# Fitting an antibody to a YdhG-like domain

The antibody Fv considered here covers a stretch of β-strands and neighboring loops on a YdhG-like domain-containing protein from Pseudonocardia, reaching a helix at one edge.

Target sequence: MPATASVDEQLHALLSPEPPAVAELVHRLRAVVRDAHPDLGERVNSGWHGLAFHHPRGGYVVALFPRDGGVNVGFEHGGDLPDPHGRLLGRGRTRDVRVEVGAGPDEEEVVVDYLDLAVDAALDRADHKAAARRR

Starting Fv: VH: QVQLVQSGAEVKKPGSSVKVSCKASGGSDYYYIIHWVRQAPGQGLEWMGGIFPVYGTTDYNQRFKGRVTITADESTSTAYMELSSLRSEDTAVYYCARSSPILSDDDAEEYWGQGTLVTVSS VL: DIVMTQTPLSLSVTPGQPASISCRSSQSLDTPGWPTDLHWYLQKPGQSPQLLIYFVSNRASGVPDRFSGSGSGTDFTLKISRVEAEDVGVYYCMQLLESPYTFGQGTKLEIK

Here is the predicted structure of the unmutated complex.
Amino acid sequence: MPATASVDEQLHALLSPEPPAVAELVHRLRAVVRDAHPDLGERVNSGWHGLAFHHPRGGYVVALFPRDGGVNVGFEHGGDLPDPHGRLLGRGRTRDVRVEVGAGPDEEEVVVDYLDLAVDAALDRADHKAAARRR
Amino acid sequence: QVQLVQSGAEVKKPGSSVKVSCKASGGSDYYYIIHWVRQAPGQGLEWMGGIFPVYGTTDYNQRFKGRVTITADESTSTAYMELSSLRSEDTAVYYCARSSPILSDDDAEEYWGQGTLVTVSS
Amino acid sequence: DIVMTQTPLSLSVTPGQPASISCRSSQSLDTPGWPTDLHWYLQKPGQSPQLLIYFVSNRASGVPDRFSGSGSGTDFTLKISRVEAEDVGVYYCMQLLESPYTFGQGTKLEIK
């Protein structure tokens, strides 16, 4: 898929081998992310099989990885986040929130809670990095 | 801090295969990509492919037409690149490099192995 | 595949003088809402490549401020305000927008 194709076209191609229910879940979670944080840029990464979201100042925030009949919502700096729902899985700096097909509004609210925390953390990191560069 | 140490130089005959290893020390606690890049003598850099070890996802330069296989073993922090059906034009230094999937101001670190010379001669 | 074309391929510079290296891509590297995936590498003699500039204009850790990058679309430039002896080597631009990821041919910088 050419890199100049729209995100919608690239996402369609990414999801074509996925079960329809998983593709639908990715679209729902994409809409959740965009509605909660409309200033995030997005890009399909066909080499790594995900949809990534980037804050203009904070950098990389979150990615959606369709996998194993559901979606892993990946936070590269997830180890730095509070875990109010006990849903952060993984080790080191990275964490995933696993969302299964059939997830409803309660699951979407959980995702938004972690997304809000991740955006706040990304902006805090950007502020500290900007201060360090002035030295 | 991450260090990447590659396996030693190899001399191979046309038609054979080579498997180069790339072992990381000093951590692998977050999402990262291992890329393989080669450089023929006196020539520029050529991206061969990469692996996202957390998910096992690979991406290959189709120029190699399935001759390249990239794998990773998380338990030993080691990535591998195997190139089959070797030709004389495959003589090159092969590098591994580790980066985050998306660069940011606080993730602008990238680590390179020392390179592995593979010589293909009859 | 996106073709990356560097000019000049070789550059000989008197110490203390500026240097400028051009990189052109066969298609725009810009993506709305995403930083432009154009990066610069330096390979010093006998060494592995090292990241120099990422996303067009951001210096990697430890890179002196005499290095700067600029550009958009298909046209990008790396500048060194005052060349020093330690700057010798081969400079590569690289795109990470579309697989296969591709490098320019390289620009060899020498001290006159």

Every verdict on binding comes from a prediction, and the structures too are computed rather than measured. Each candidate is compared with the reference, the best design so far. Binder residues carry VH or VL, target residues have no prefix, and numbering is sequential along each chain.

## VH CDR3 and CDR1

The backbone of VH D105 hydrogen-bonds to the target's K129. If VH D105→E were made, would binding suffer? No, it is predicted to hold steady, so the start remains the reference. Glutamate keeps the charge and the backbone bond, which probably makes its extra length unimportant.

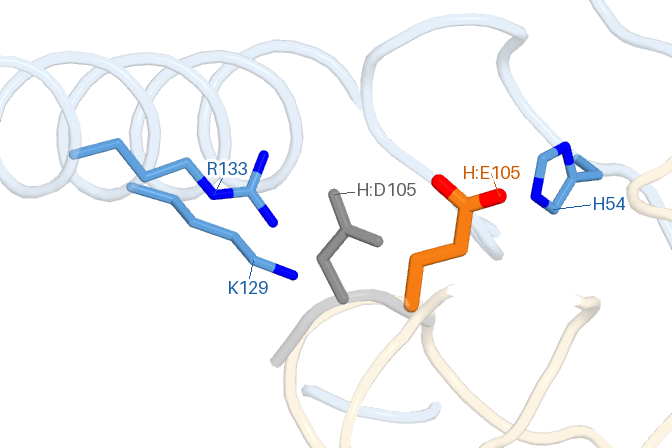
VH D105→E near H54, K129 and R133, with the old side chain gray, the new one orange and target residues blue. Throughout, dashed lines are the polar contacts of just the one model drawn; the text goes by what most predictions agree on, which may be fewer bonds.

Suppose VH I102→L replaced the isoleucine resting against Y60. Would that be an upgrade? No, the prediction is more of a wash, and the swap is dropped. Leucine touches both W48 and Y60, but VH D107 loses its hydrogen bond to H77, perhaps offsetting the added contact.

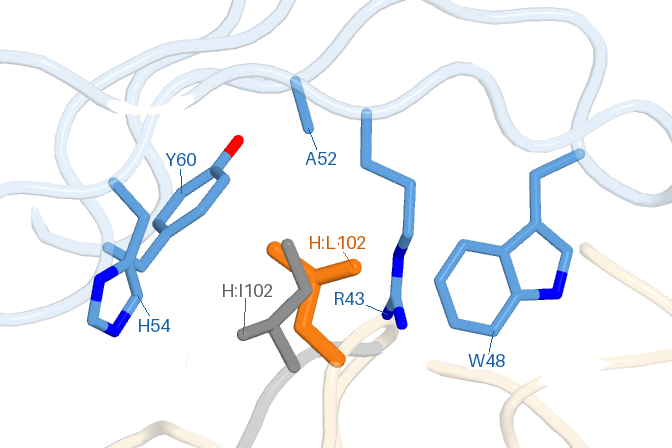
VH I102→L with the target's W48, A52, H54 and Y60.

VH Y31 lies against T94 and D96, hydrogen-bonding to the latter. Does VH Y31→S reduce binding? No, modelled binding holds, and the reference is unchanged. Serine hydrogen-bonds to E76 and T94, which may compensate for the missing ring. Elsewhere, VH D106 loses its salt bridge to R125, while VH D107 escapes the like charge of E76.

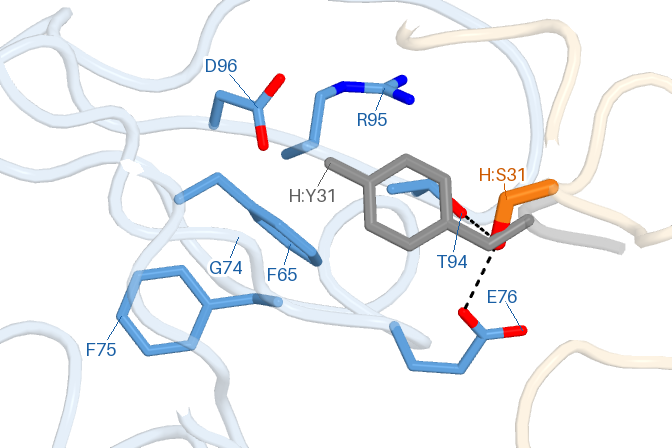
VH Y31→S beside the target's E76, T94 and D96.

VH D106 pairs with R125 and touches K129. Would binding suffer under VH D106→Y? No, it is expected to stay level, and aspartate is retained. Tyrosine lies against G58, R125 and K129, apparently trading a salt bridge for surface contact of similar worth.

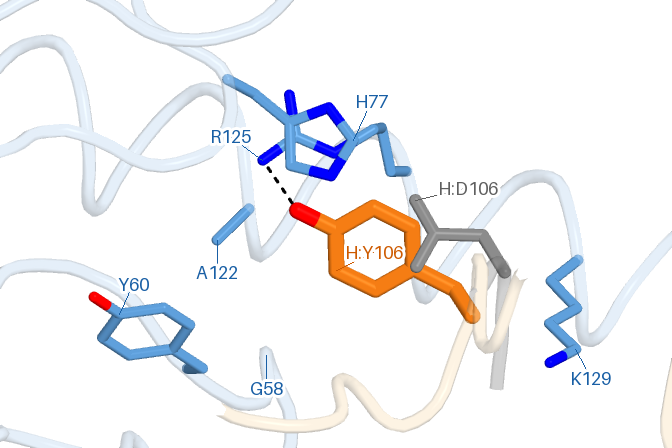
VH D106→Y near the target's G58, R125 and K129.

Suppose VH P101→F replaced a proline that only grazes E76. Is that an upgrade? Yes, a predicted upgrade, and this candidate becomes the reference. Phenylalanine meets W48, Y60 and F65, probably burying aromatic surface that proline leaves uncovered. VH E109 also gains a salt bridge to R93, and VH D107 no longer sits close to E76.

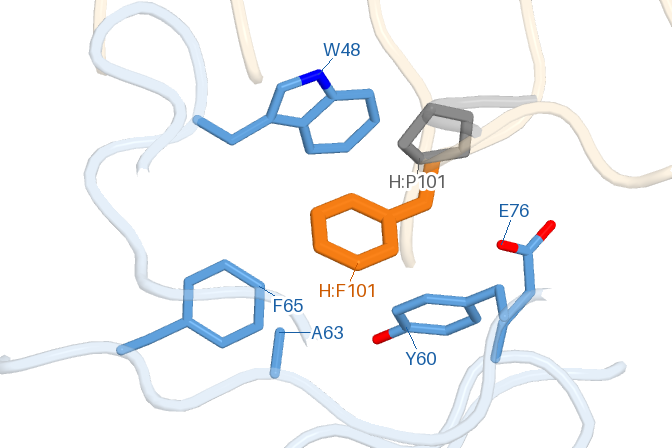
VH P101→F among the target's W48, Y60, F65 and E76.

## The aromatic patch and its flanks

VH Y30 contacts G90 and R91 and bonds through its backbone to T94; VH F52 covers W48 and F65; VH D106 now pairs with K129. Does VH Y30→L + VH F52→A + VH D106→E reduce binding? Yes, predicted binding falls, and the reference stands. Leucine finds no steady partner and alanine keeps only W48, while glutamate pairs with R125 and VL E98 picks up P2. Losing aromatic contact is a plausible cause, though no swap is tested alone.

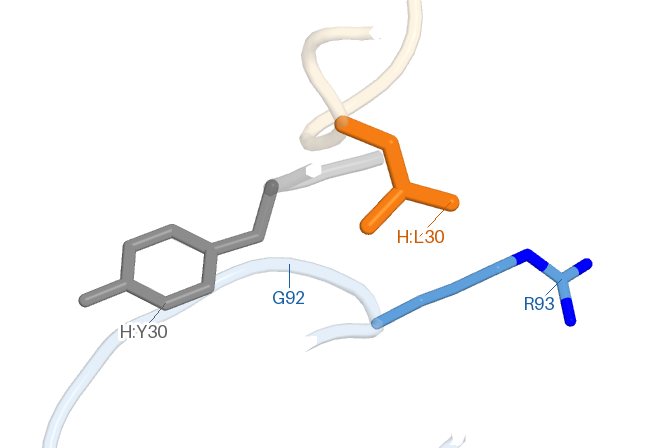
VH Y30→L near G92 and R93, with the old binder laid onto the new pose.

VH I102 still leans on Y60. If VH I102→L were made beside the new phenylalanine, would binding suffer? No, computed binding is about the same, and isoleucine stays. Leucine now only brushes N45, W48 and A52, and the salt bridge from VH E109 to R93 disappears, suggesting that neither it nor this Y60 contact is decisive.

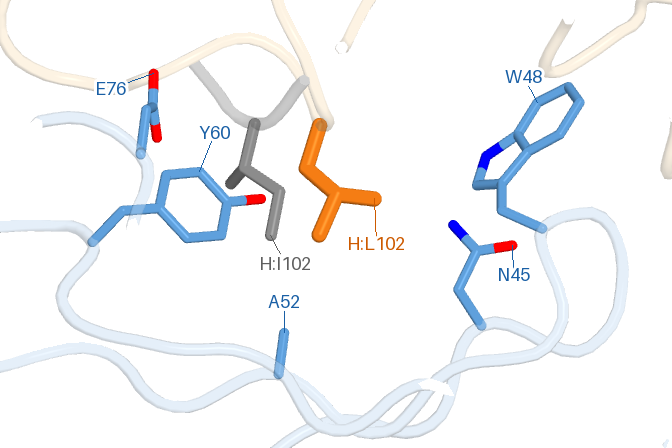
VH I102→L with the target's N45, W48, A52 and Y60.

Suppose the swaps were VH F52→W + VH D106→Y + VL W34→Q. The old VH residues meet W48 and F65, and K129, respectively, while VL W34 spreads across G41, E42, R43, A52, F53 and H54. Would that be an upgrade? No, a large predicted downgrade, and it is set aside. The candidate cannot be placed reliably, so its contacts are unknown. Glutamine may fail to cover the strands as tryptophan does, or the larger ring at VH 52 may crowd its site. Tyrosine at VH 106, tolerated earlier, is a weaker suspect.

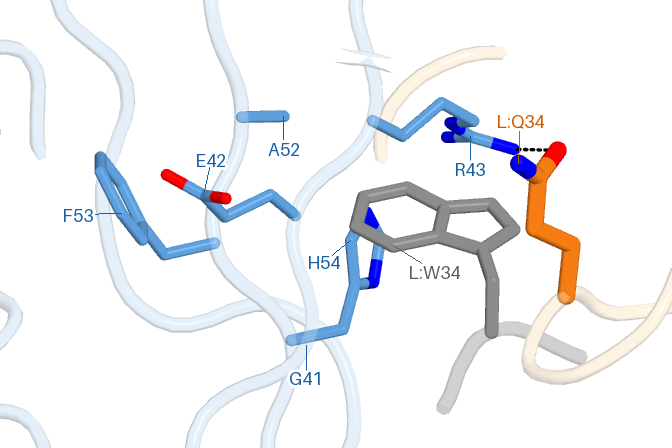
VL W34→Q with the target's G41 to R43 and A52 to H54.

## VL CDR1

VL D30 has no steady partner, and VL T31 just reaches R43. Does VL D30→L + VL T31→L reduce binding? No, it increases predicted binding, and both swaps enter the reference. VL L30 still lacks a stable contact, but VL L31 settles against R43. The backbones of VL L96 and VL L97 now hydrogen-bond to that arginine, and VH Y55 gains contact with N72. Leucine may steady the arginine's hydrocarbon stem, although the credit belongs to the pair.

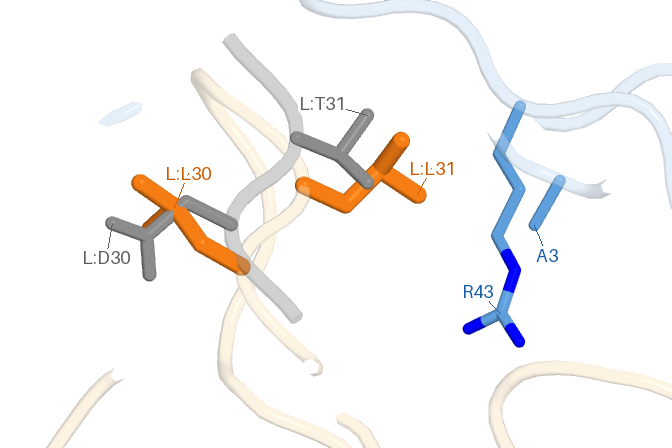
VL D30→L + VL T31→L near the target's A3 and R43.

## VH CDR2 and the surrounding loops

VH D29 holds R93 by a salt bridge and a hydrogen bond to its backbone, and VH G50 skims W48. VH Y55 touches F65, R67 and N72, hydrogen-bonding to R67 and N72. If VH D29→T + VH G50→Y + VH Y55→K were made, would binding suffer? Yes, it is predicted to suffer badly, and nothing is kept. No trustworthy pose emerges to explain why. Possible causes include the lost salt bridge, a bulky ring in glycine's place, and repulsion between lysine and R67.

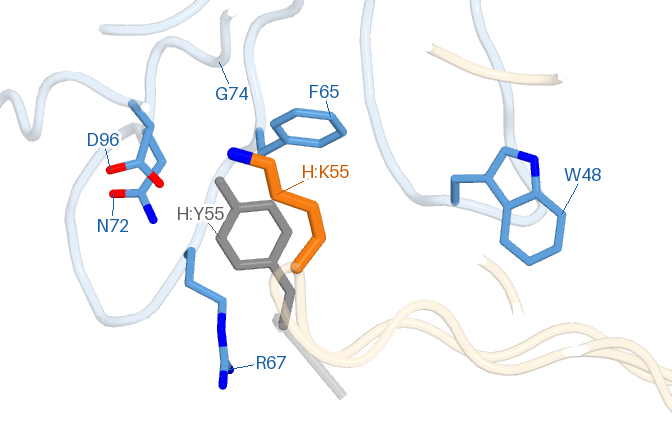
VH Y55→K near F65, R67 and N72, with the candidate laid onto the earlier design's pose.

VH Y31 now lies against F65, G74 and T94, while VH I51 hardly reaches W48. Would swapping in VH Y31→T + VH I51→Y be an upgrade? No, a steep computed downgrade, leaving the reference in place. Threonine hydrogen-bonds to E76 and T94, and the new tyrosine has no steady target contact. VH F52 gains G47 and VH Y55 gains W48, but VH D29 loses its bonds to R93 and VH Y30 leaves G90. Since serine was tolerated at VH 31 earlier, bulk at VH 51 may be shifting the loops.

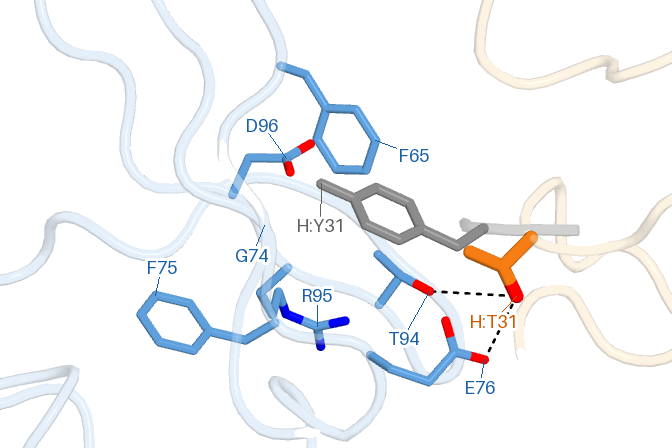
VH Y31→T beside the target's F65, G74, E76 and T94.

Does VH I51→Y + VL L96→Q reduce binding, given that the isoleucine only skims W48 and the leucine bonds to R43 through its backbone? Yes, modelled binding drops sharply, and the candidate is discarded. Glutamine preserves the backbone bond, tyrosine again finds no steady partner, and VH E74 loses its salt bridge to R91. These contacts hardly explain so large a fall. The recurring VH I51→Y may disturb the antibody's own packing, but it is never isolated.

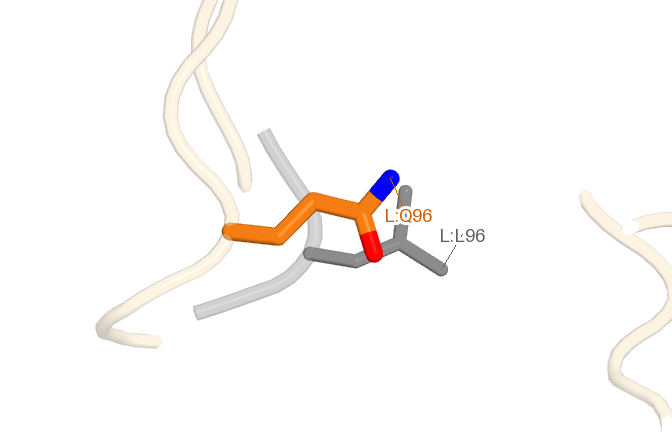
VL L96→Q, with no target residue close enough to be drawn.

## The target loop from R91 to T94

VH S28 shares a backbone hydrogen bond with G92, VH Y55 contacts F65, R67 and N72, and VH S100 hydrogen-bonds to R93. Suppose the swaps were VH S28→T + VH Y55→F + VH S100→Y. Would that be an upgrade? Yes, a predicted upgrade, and all three join the reference. Threonine's backbone bonds to R91, phenylalanine keeps its neighbors without the hydrogen bond to N72, and tyrosine lies along R93. VH T57 and VL Y101 now engage W48, and VH D106 pairs with R125, though VH D29 loses its salt bridge. Broader coverage of R93 and W48 may explain the joint gain.

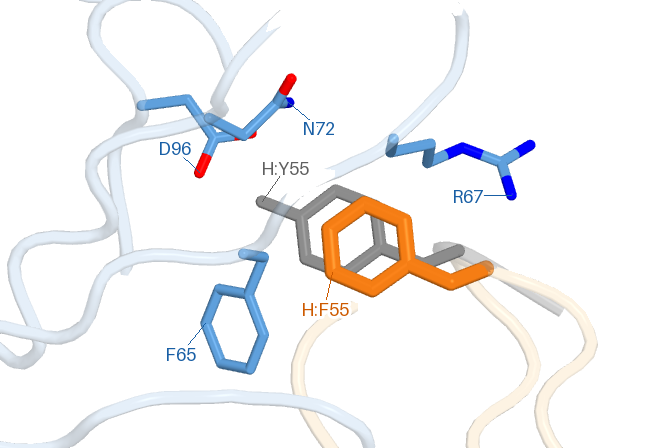
VH Y55→F with the target's F65, R67, N72 and D96.

VH T28 bonds to R91 through its backbone. Suppose VH T28→I followed: is that an upgrade? Yes, expected binding improves, and isoleucine is carried forward. It keeps the bond and fits against G92, while VH Y30 gains contact with T94 and a hydrogen bond to its backbone. The larger nonpolar side chain probably suits the open surface beside a glycine.

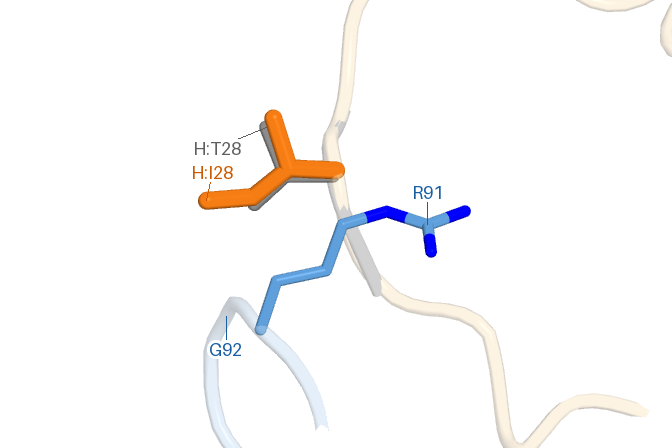
VH T28→I beside the target's R91 and G92.

## The whole interface

That last candidate is the best overall, with a confidently modelled interface and far better predicted binding than the start. It carries VH S28→I + VH Y55→F + VH S100→Y + VH P101→F + VL D30→L + VL T31→L.

Final Fv: VH: QVQLVQSGAEVKKPGSSVKVSCKASGGIDYYYIIHWVRQAPGQGLEWMGGIFPVFGTTDYNQRFKGRVTITADESTSTAYMELSSLRSEDTAVYYCARSYFILSDDDAEEYWGQGTLVTVSS VL: DIVMTQTPLSLSVTPGQPASISCRSSQSLLLPGWPTDLHWYLQKPGQSPQLLIYFVSNRASGVPDRFSGSGSGTDFTLKISRVEAEDVGVYYCMQLLESPYTFGQGTKLEIK

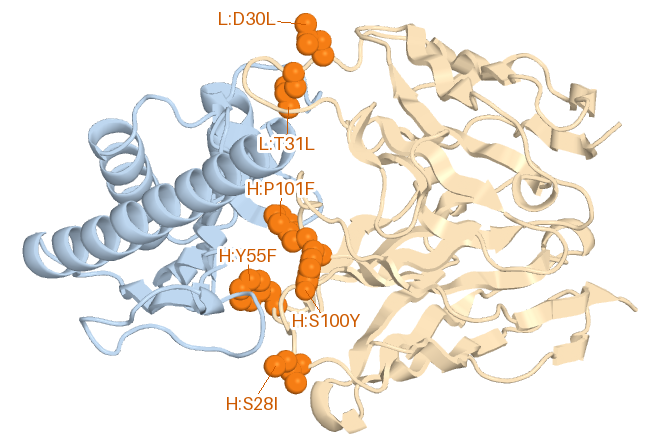
The final complex, with the target pale blue, the binder pale orange and side chains that differ from the start as orange spheres.

What does this target want from a binder? The predictions favor aromatic cover over W48, Y60 and F65, most clearly from phenylalanine at VH 101, alongside rings at VH 52 and VH 55. Along the R91 to T94 loop, they favor isoleucine over threonine at VH 28, with tyrosines at VH 30 and VH 100 supported only by combined swaps. On the VL side, the favored design lays VL W34 across the strands and surrounds R43 with VL L31, the charge of VL D37 and backbone hydrogen bonds.

VH 102, VH 105 and VH 106 tolerate the single swaps tried, as VH 31 tolerates serine. The predictions disfavor combinations that put bulk at VH 50 or VH 51, place lysine at VH 55, resize VH F52, or strip the ring from VH Y30 or VL W34, although each swap's share of those losses remains uncertain.